A surface that mixes greasy and charged side chains poses a double problem: a partner must cover the hydrocarbon without stranding the charges away from water. The target here, an archaeal SCP2 domain-containing protein, presented such a surface, largely helical and edged by loops, to a nanobody. All structures and binding effects were computed, not measured, and may be mistaken.

Target sequence: MKEATKMGEMGLKEIFEGMVKGFDAEEAKGWKTVIQYDITGEGGGKFYIEVKDQKCSLGEGVVENPKLTITISTEDWFAIVEGRLEGQEAFMTGKMKAEGDMNDLFRMASTFRTKGE

Starting nanobody, numbered sequentially rather than by an antibody scheme: QVQLQESGGGLVQAGGSLRLSCAASGTTFSIFFMGWYRQAPGKERELVAGIYINGVTRYADSVKSRFTISRDNAKNTVYLQMNSLKPEDTAVYYCAAKHAAIFARPYWGQGTQVTVSS

Predicted structure:
């Protein structure tokens, strides 16, 4: 479906584009990865983010052999984006699952955030 | 860092109106979502209204059609127009701002009290 996800009339792709805009190239020195996102349930989708040479790009669909796979429901994803649920809490309580290279999970926390934070 | 300053709260009779303002300063260009939350005594904080960077809005069912969120990009300010106020709207209202990243924490204002009397 080309249309954005209907959760709050906000599209999943637009959220991922927003994440890419928050990419901190200085924090990504020496980091090379491909992270698969599996947003489950109604209105969900699959996206991946590739980091290489201090650059970040977004793709739609499934990538082979990702270094890290993040799985979370559509409802919980939007809760995080809207600040109703903190990402660390979602991980600690099992609402968000991370499989693969856990170093990449920690690099996400420092690399995809508001500059100066 | 993003700093948020709320204003516009106060005491109003049921059926009245208030307009809340939230001025953002600091590193505001990457803010993806801004919203108003409220917390009444003994209750959990809840999202009342929010606006995404692309202008998409969302509202809690309890305030739909009565409240309108809007944004003035030139002033980095978000407004909540609250009409037809009810006593159950009584709460501390907090402005929040959020980057899209999973682990970016929300920024919160200090809150402004809204009290709606019968």

The starting design served as the current lead until a variant displaced it. In step one, the Tyr52Trp + Arg105Leu variant's predicted affinity decreased sharply. In CDR2, tryptophan kept tyrosine's hydrogen bond to target Glu82 and added contact with target Met7 and Phe78. In CDR3, leucine gave up arginine's hydrogen bond to target Gln88. The pose shifted, and neither swap could be blamed alone.

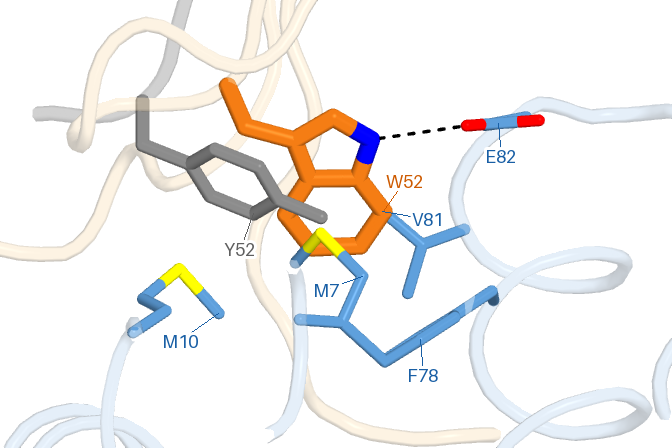
Tyr52Trp beside target Met7, Met10, Phe78, Val81 and Glu82, with the old side chain gray, the new one orange and target residues blue. Only one of the repeated predictions is pictured each time, with dashes for its possible hydrogen bonds; the text counts only contacts that most of the models share.

Step two tried His99Phe + Ala101Gly, and modelled binding held about steady. These CDR3 positions had rested on target Thr114 and Phe112, respectively, whereas their replacements only grazed the target. Those contacts seemed dispensable, but the variant was not kept.

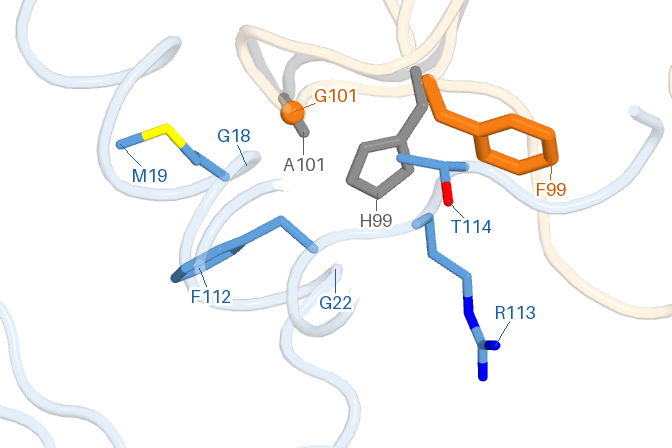
His99Phe + Ala101Gly near target Met19, Phe112, Arg113 and Thr114.

Step three looked at Tyr52Arg, and the predicted call was much weaker binding. Tyrosine had lain against target Met10, Val81 and Glu82, hydrogen-bonding to the last. Arginine might seem a natural partner for glutamate, yet no reliable pose emerged, suggesting that charge could not replace the ring's packing.

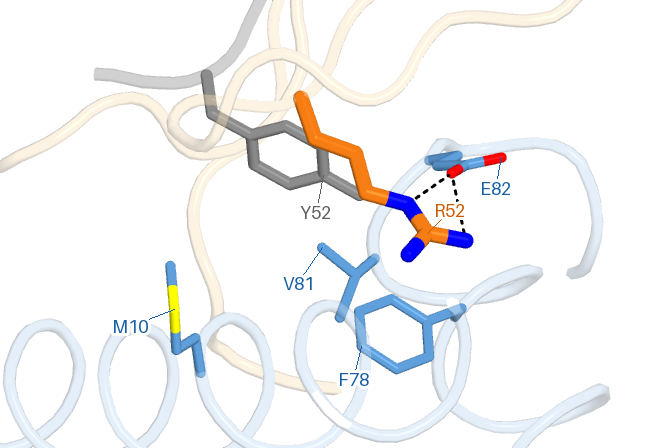
Tyr52Arg with target Met10, Phe78, Val81 and Glu82.

Predicted affinity after Tyr52Ser + Arg105Asn + Pro106Ser was greatly reduced, and the binder's placement became uncertain. The swaps removed the tyrosine ring, the arginine that bonded to target Gln88 and a CDR3 proline seated on target Gly83. Any of these losses could have contributed.

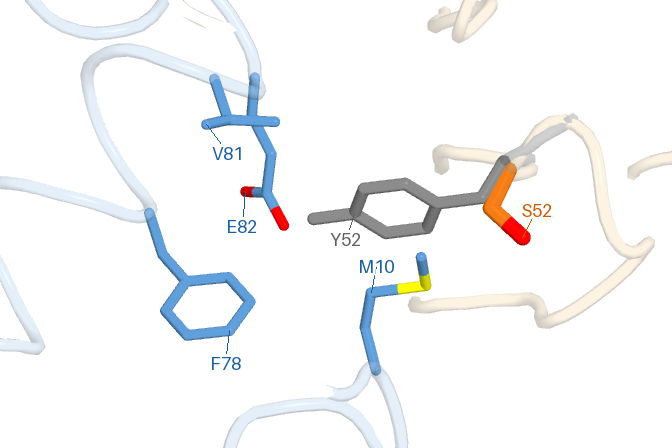
Tyr52Ser, laid onto the earlier pose, with target Met10, Phe78, Val81 and Glu82.

The Arg58Glu variant's computed affinity fell steeply. This CDR2 arginine had formed a salt bridge with target Glu82, despite lying near the like charge of target Arg84. The variant found no dependable pose, plausibly because an attraction to Glu82 had become a repulsion.

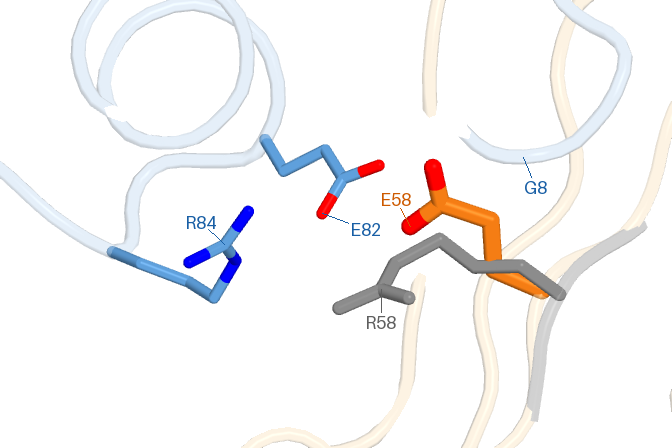
Arg58Glu, laid onto the earlier pose, with target Glu82 and Arg84.

Step six tried Phe33Asn, and binding dropped heavily in the model, leaving no convincing pose. The CDR1 phenylalanine had packed against target Glu82. Glutamate carries hydrocarbon as well as charge, and a small amide probably covered it less well than a broad ring.

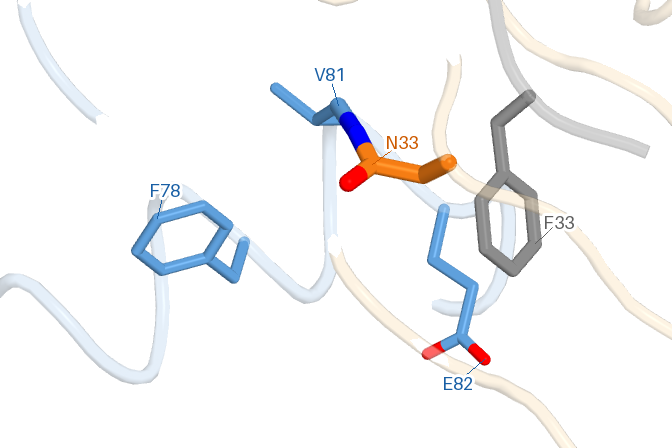
Phe33Asn with target Phe78, Val81 and Glu82.

For Phe103Asp + Pro106Gln, the prediction was weaker binding. The CDR3 phenylalanine had nestled among target Gly87, Gln88, Met96, Leu105, Met108 and Ala109, while aspartate merely brushed the target in a shifted pose. Glutamine preserved proline's contact with target Gly83, so losing the ring from that mostly nonpolar pocket was the likelier cause.

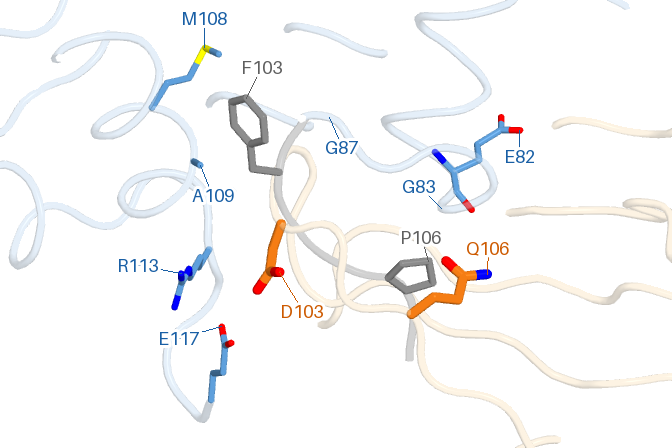
Phe103Asp + Pro106Gln with target Gly83, Gly87, Met108, Ala109 and Arg113.

Expected affinity after Ser30Tyr + Asn54Phe + Ile102Trp was reduced. Tyrosine in CDR1, like serine, hardly met the target, and phenylalanine in CDR2 replaced a hydrogen bond to target Glu14 with simple packing. In CDR3, tryptophan retained isoleucine's contacts with target Trp77, Ile80 and Met96 and also reached the target's Tyr37 and Ile70. Crowding or the missing hydrogen bond may have outweighed that reach.

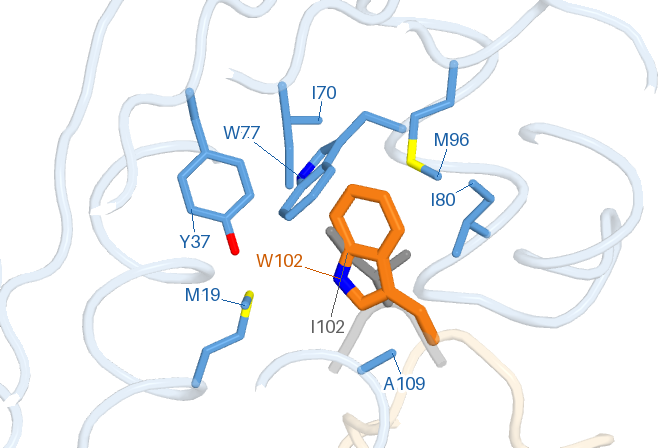
Ile102Trp among target Tyr37, Ile70, Trp77, Ile80 and Met96.

The Tyr52Lys + Pro106Lys variant's predicted affinity decreased greatly, and no trustworthy pose remained. Flexible cations had replaced the rings lying on target Val81, Glu82 and Gly83. This echoed Tyr52Arg, although the proline swap may have shared responsibility.

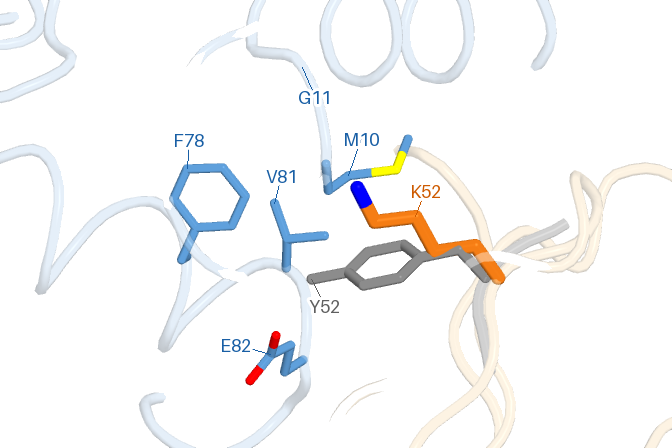
Tyr52Lys, laid onto the earlier pose, with target Met10, Phe78, Val81 and Glu82.

Step ten tried His99Tyr + Ala104Ser; modelled binding rose, and the variant became the current lead. Histidine had touched target Thr114 and alanine had skimmed target Arg113, but neither new CDR3 residue made a lasting contact. The benefit may have been indirect: the binder's framework Tyr37 gained a hydrogen bond to target Arg84, and its Phe32 traded target Ile15 for Met19.

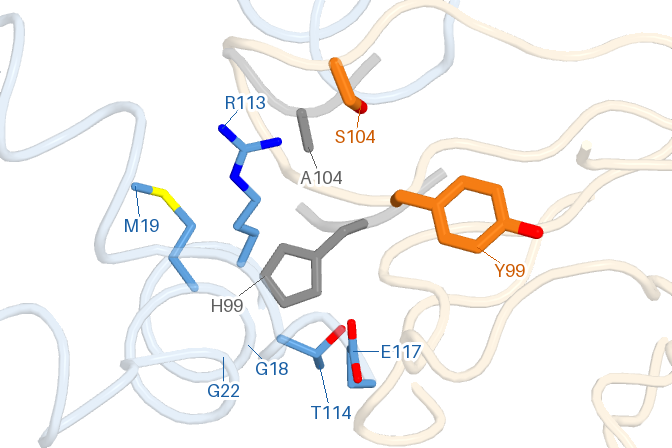
His99Tyr + Ala104Ser near target Met19, Arg113, Thr114 and Glu117.

Step eleven looked at Phe33Leu + Val56Lys, and the prediction was far weaker binding, without a reliable pose. Leucine replaced the ring on target Glu82, while lysine displaced a CDR2 valine that packed on target Met10 and Glu14. Nonpolar character alone may have been insufficient at position 33, but the lysine confounded that reading.

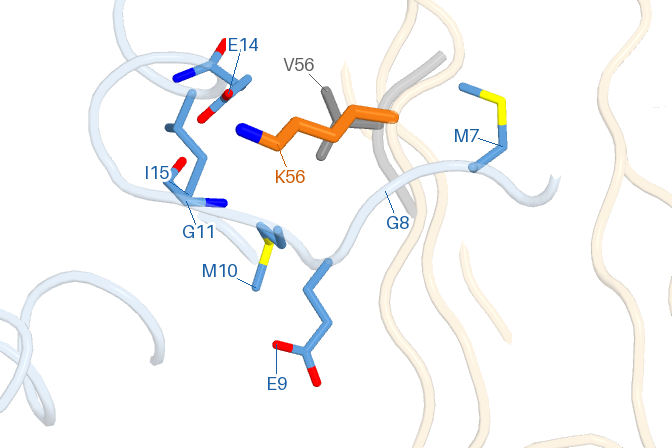
Val56Lys, laid onto the earlier pose, with target Met10, Glu14 and Ile15.

Computed affinity after Gly55Asn was essentially unchanged, and the current lead stayed. Neither residue at this CDR2 position held steady contact with the target, which probably explained the tolerance.

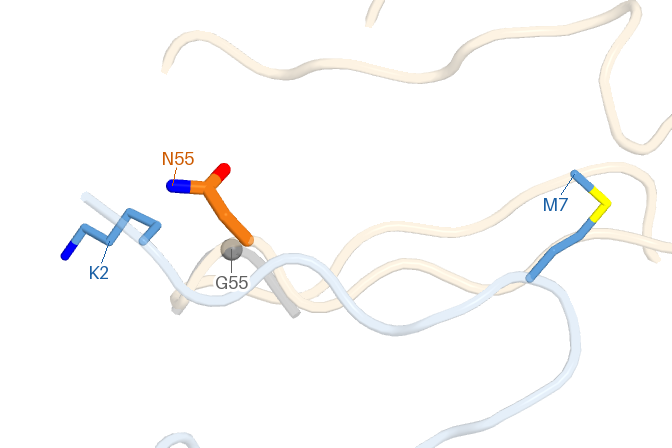
Gly55Asn with target Lys2 and Met7.

The Arg58Asn variant's predicted affinity fell sharply. Asparagine still hydrogen-bonded to target Glu82, but the salt bridge and packing on target Met10 vanished, as did binder Lys98's hydrogen bond to the target's Ile80 backbone. Together with Arg58Glu, this suggested that the position needed arginine's positive charge, its reach or both.

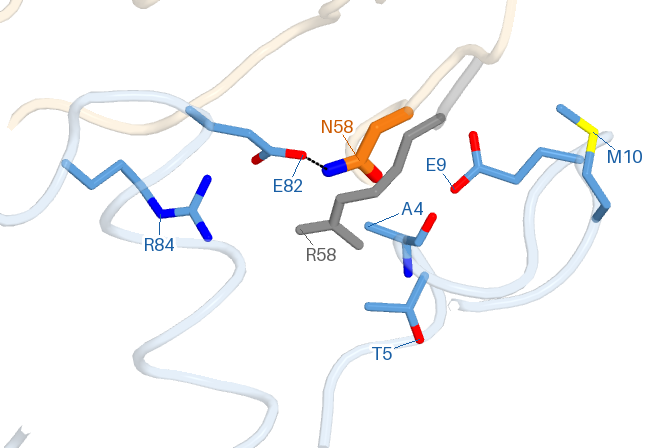
Arg58Asn with target Met10, Glu82 and Arg84.

Step fourteen tried Phe29Asp; binding rose in the model, and the variant became the current lead. The CDR1 phenylalanine had lain along target Thr114, Lys115 and Gly116, whereas aspartate touched only Lys115. An acid may have suited this lysine-bearing tail, though no salt bridge appeared to confirm that explanation.

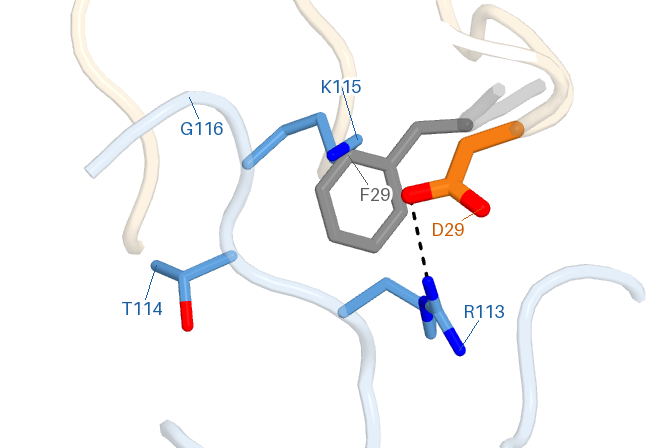
Phe29Asp beside target Arg113, Thr114, Lys115 and Gly116.

For Ser30Asn + Phe32Trp + Ser104Ala, the predicted call was much stronger binding, and this variant became the current lead. Where serine had made no steady contact, Asn30 hydrogen-bonded to the backbone of target Gly18 and packed on target Lys21. Trp32 kept phenylalanine's hold on target Met19 and Val81, added Ile15 and Trp77, and hydrogen-bonded to the Ile15 backbone, as an indole can and a phenyl cannot. The restored Ala104 made no steady contact. The two CDR1 swaps plausibly drove the gain, but the pose shifted and neither was tested alone.

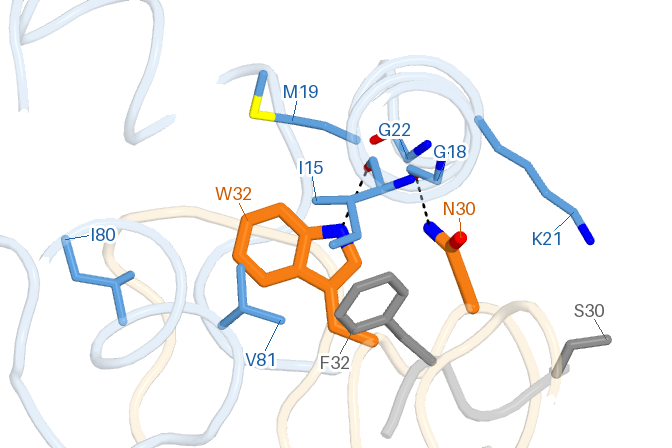
Ser30Asn + Phe32Trp, with the old binder laid onto the new pose, against target Ile15, Gly18, Met19, Lys21 and Val81.

Predicted affinity after Ile102Leu + Arg105His was greatly reduced. Leucine stayed on target Trp77 but exchanged Met19 and Met96 for Ile80 and Met108, and histidine scarcely reached target Glu86, where arginine had packed. Binder Asn30 also lost its hold on target Gly18 and Lys21, suggesting that changes in CDR3 could unsettle CDR1.

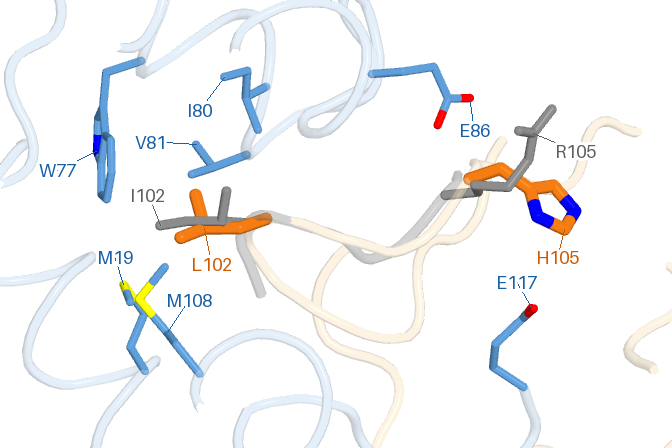
Ile102Leu + Arg105His with target Met19, Trp77, Ile80, Glu86 and Met108.

The Trp32Phe + Phe33Arg + Ala101Gly variant's computed affinity decreased steeply. Phe32 retained only target Val81, and the backbone hydrogen bonds from binder positions 30 and 32 both disappeared. Arg33 packed on target Glu82 without forming a salt bridge, while Gly101, like alanine, stayed marginal. Since that glycine had been tolerated in step two, the CDR1 swaps were the likelier cause.

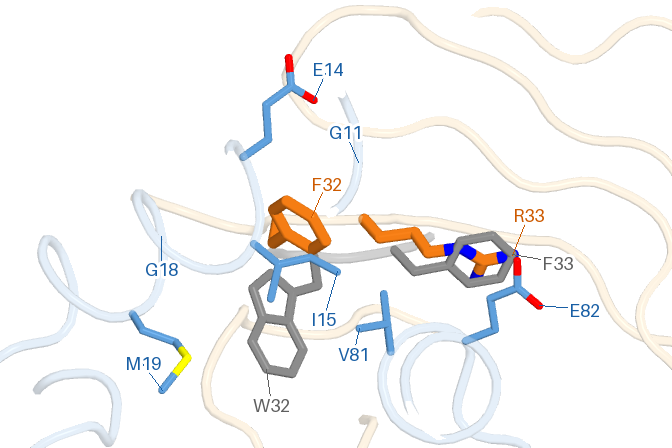
Trp32Phe + Phe33Arg with target Ile15, Gly18, Met19, Val81 and Glu82.

The best design came from step fifteen and carried Phe29Asp + Ser30Asn + Phe32Trp + His99Tyr. It had a confidently modelled interface and was predicted to bind far better than the start.

Final nanobody: QVQLQESGGGLVQAGGSLRLSCAASGTTDNIWFMGWYRQAPGKERELVAGIYINGVTRYADSVKSRFTISRDNAKNTVYLQMNSLKPEDTAVYYCAAKYAAIFARPYWGQGTQVTVSS

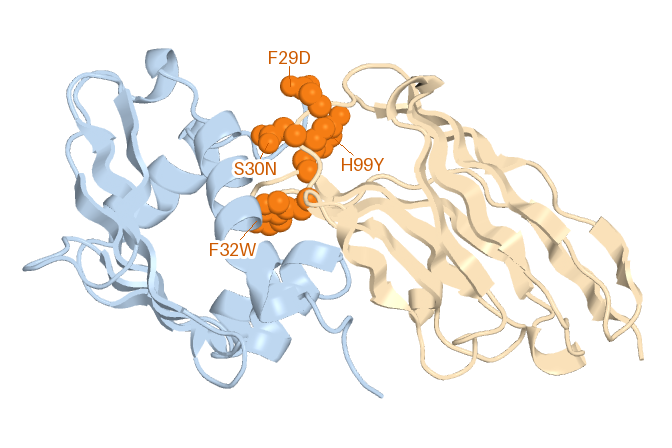
The final complex, with the target pale blue, the binder pale orange and side chains that differ from the start as orange spheres.

The predictions favored a binder that surrounded target Glu82 with aromatic rings at positions 33 and 52, a salt bridge from Arg58 and a backbone hydrogen bond from framework Tyr37. They favored binder Ile102 and Phe103 in the nonpolar region around target Met96, and Trp32 and Asn30 where each could bond to the backbone of the helix bearing target Ile15 and Gly18. At the binder's periphery, position 29 preferred aspartate to phenylalanine, while positions 55, 99 and 101 tolerated change. Keeping binder Arg105 and Pro106 looked prudent, although neither was tested alone. The predictions argued against trading the central rings for polar or charged side chains, removing the positive charge at position 58, or assuming that a bulkier residue with more contacts would fit better.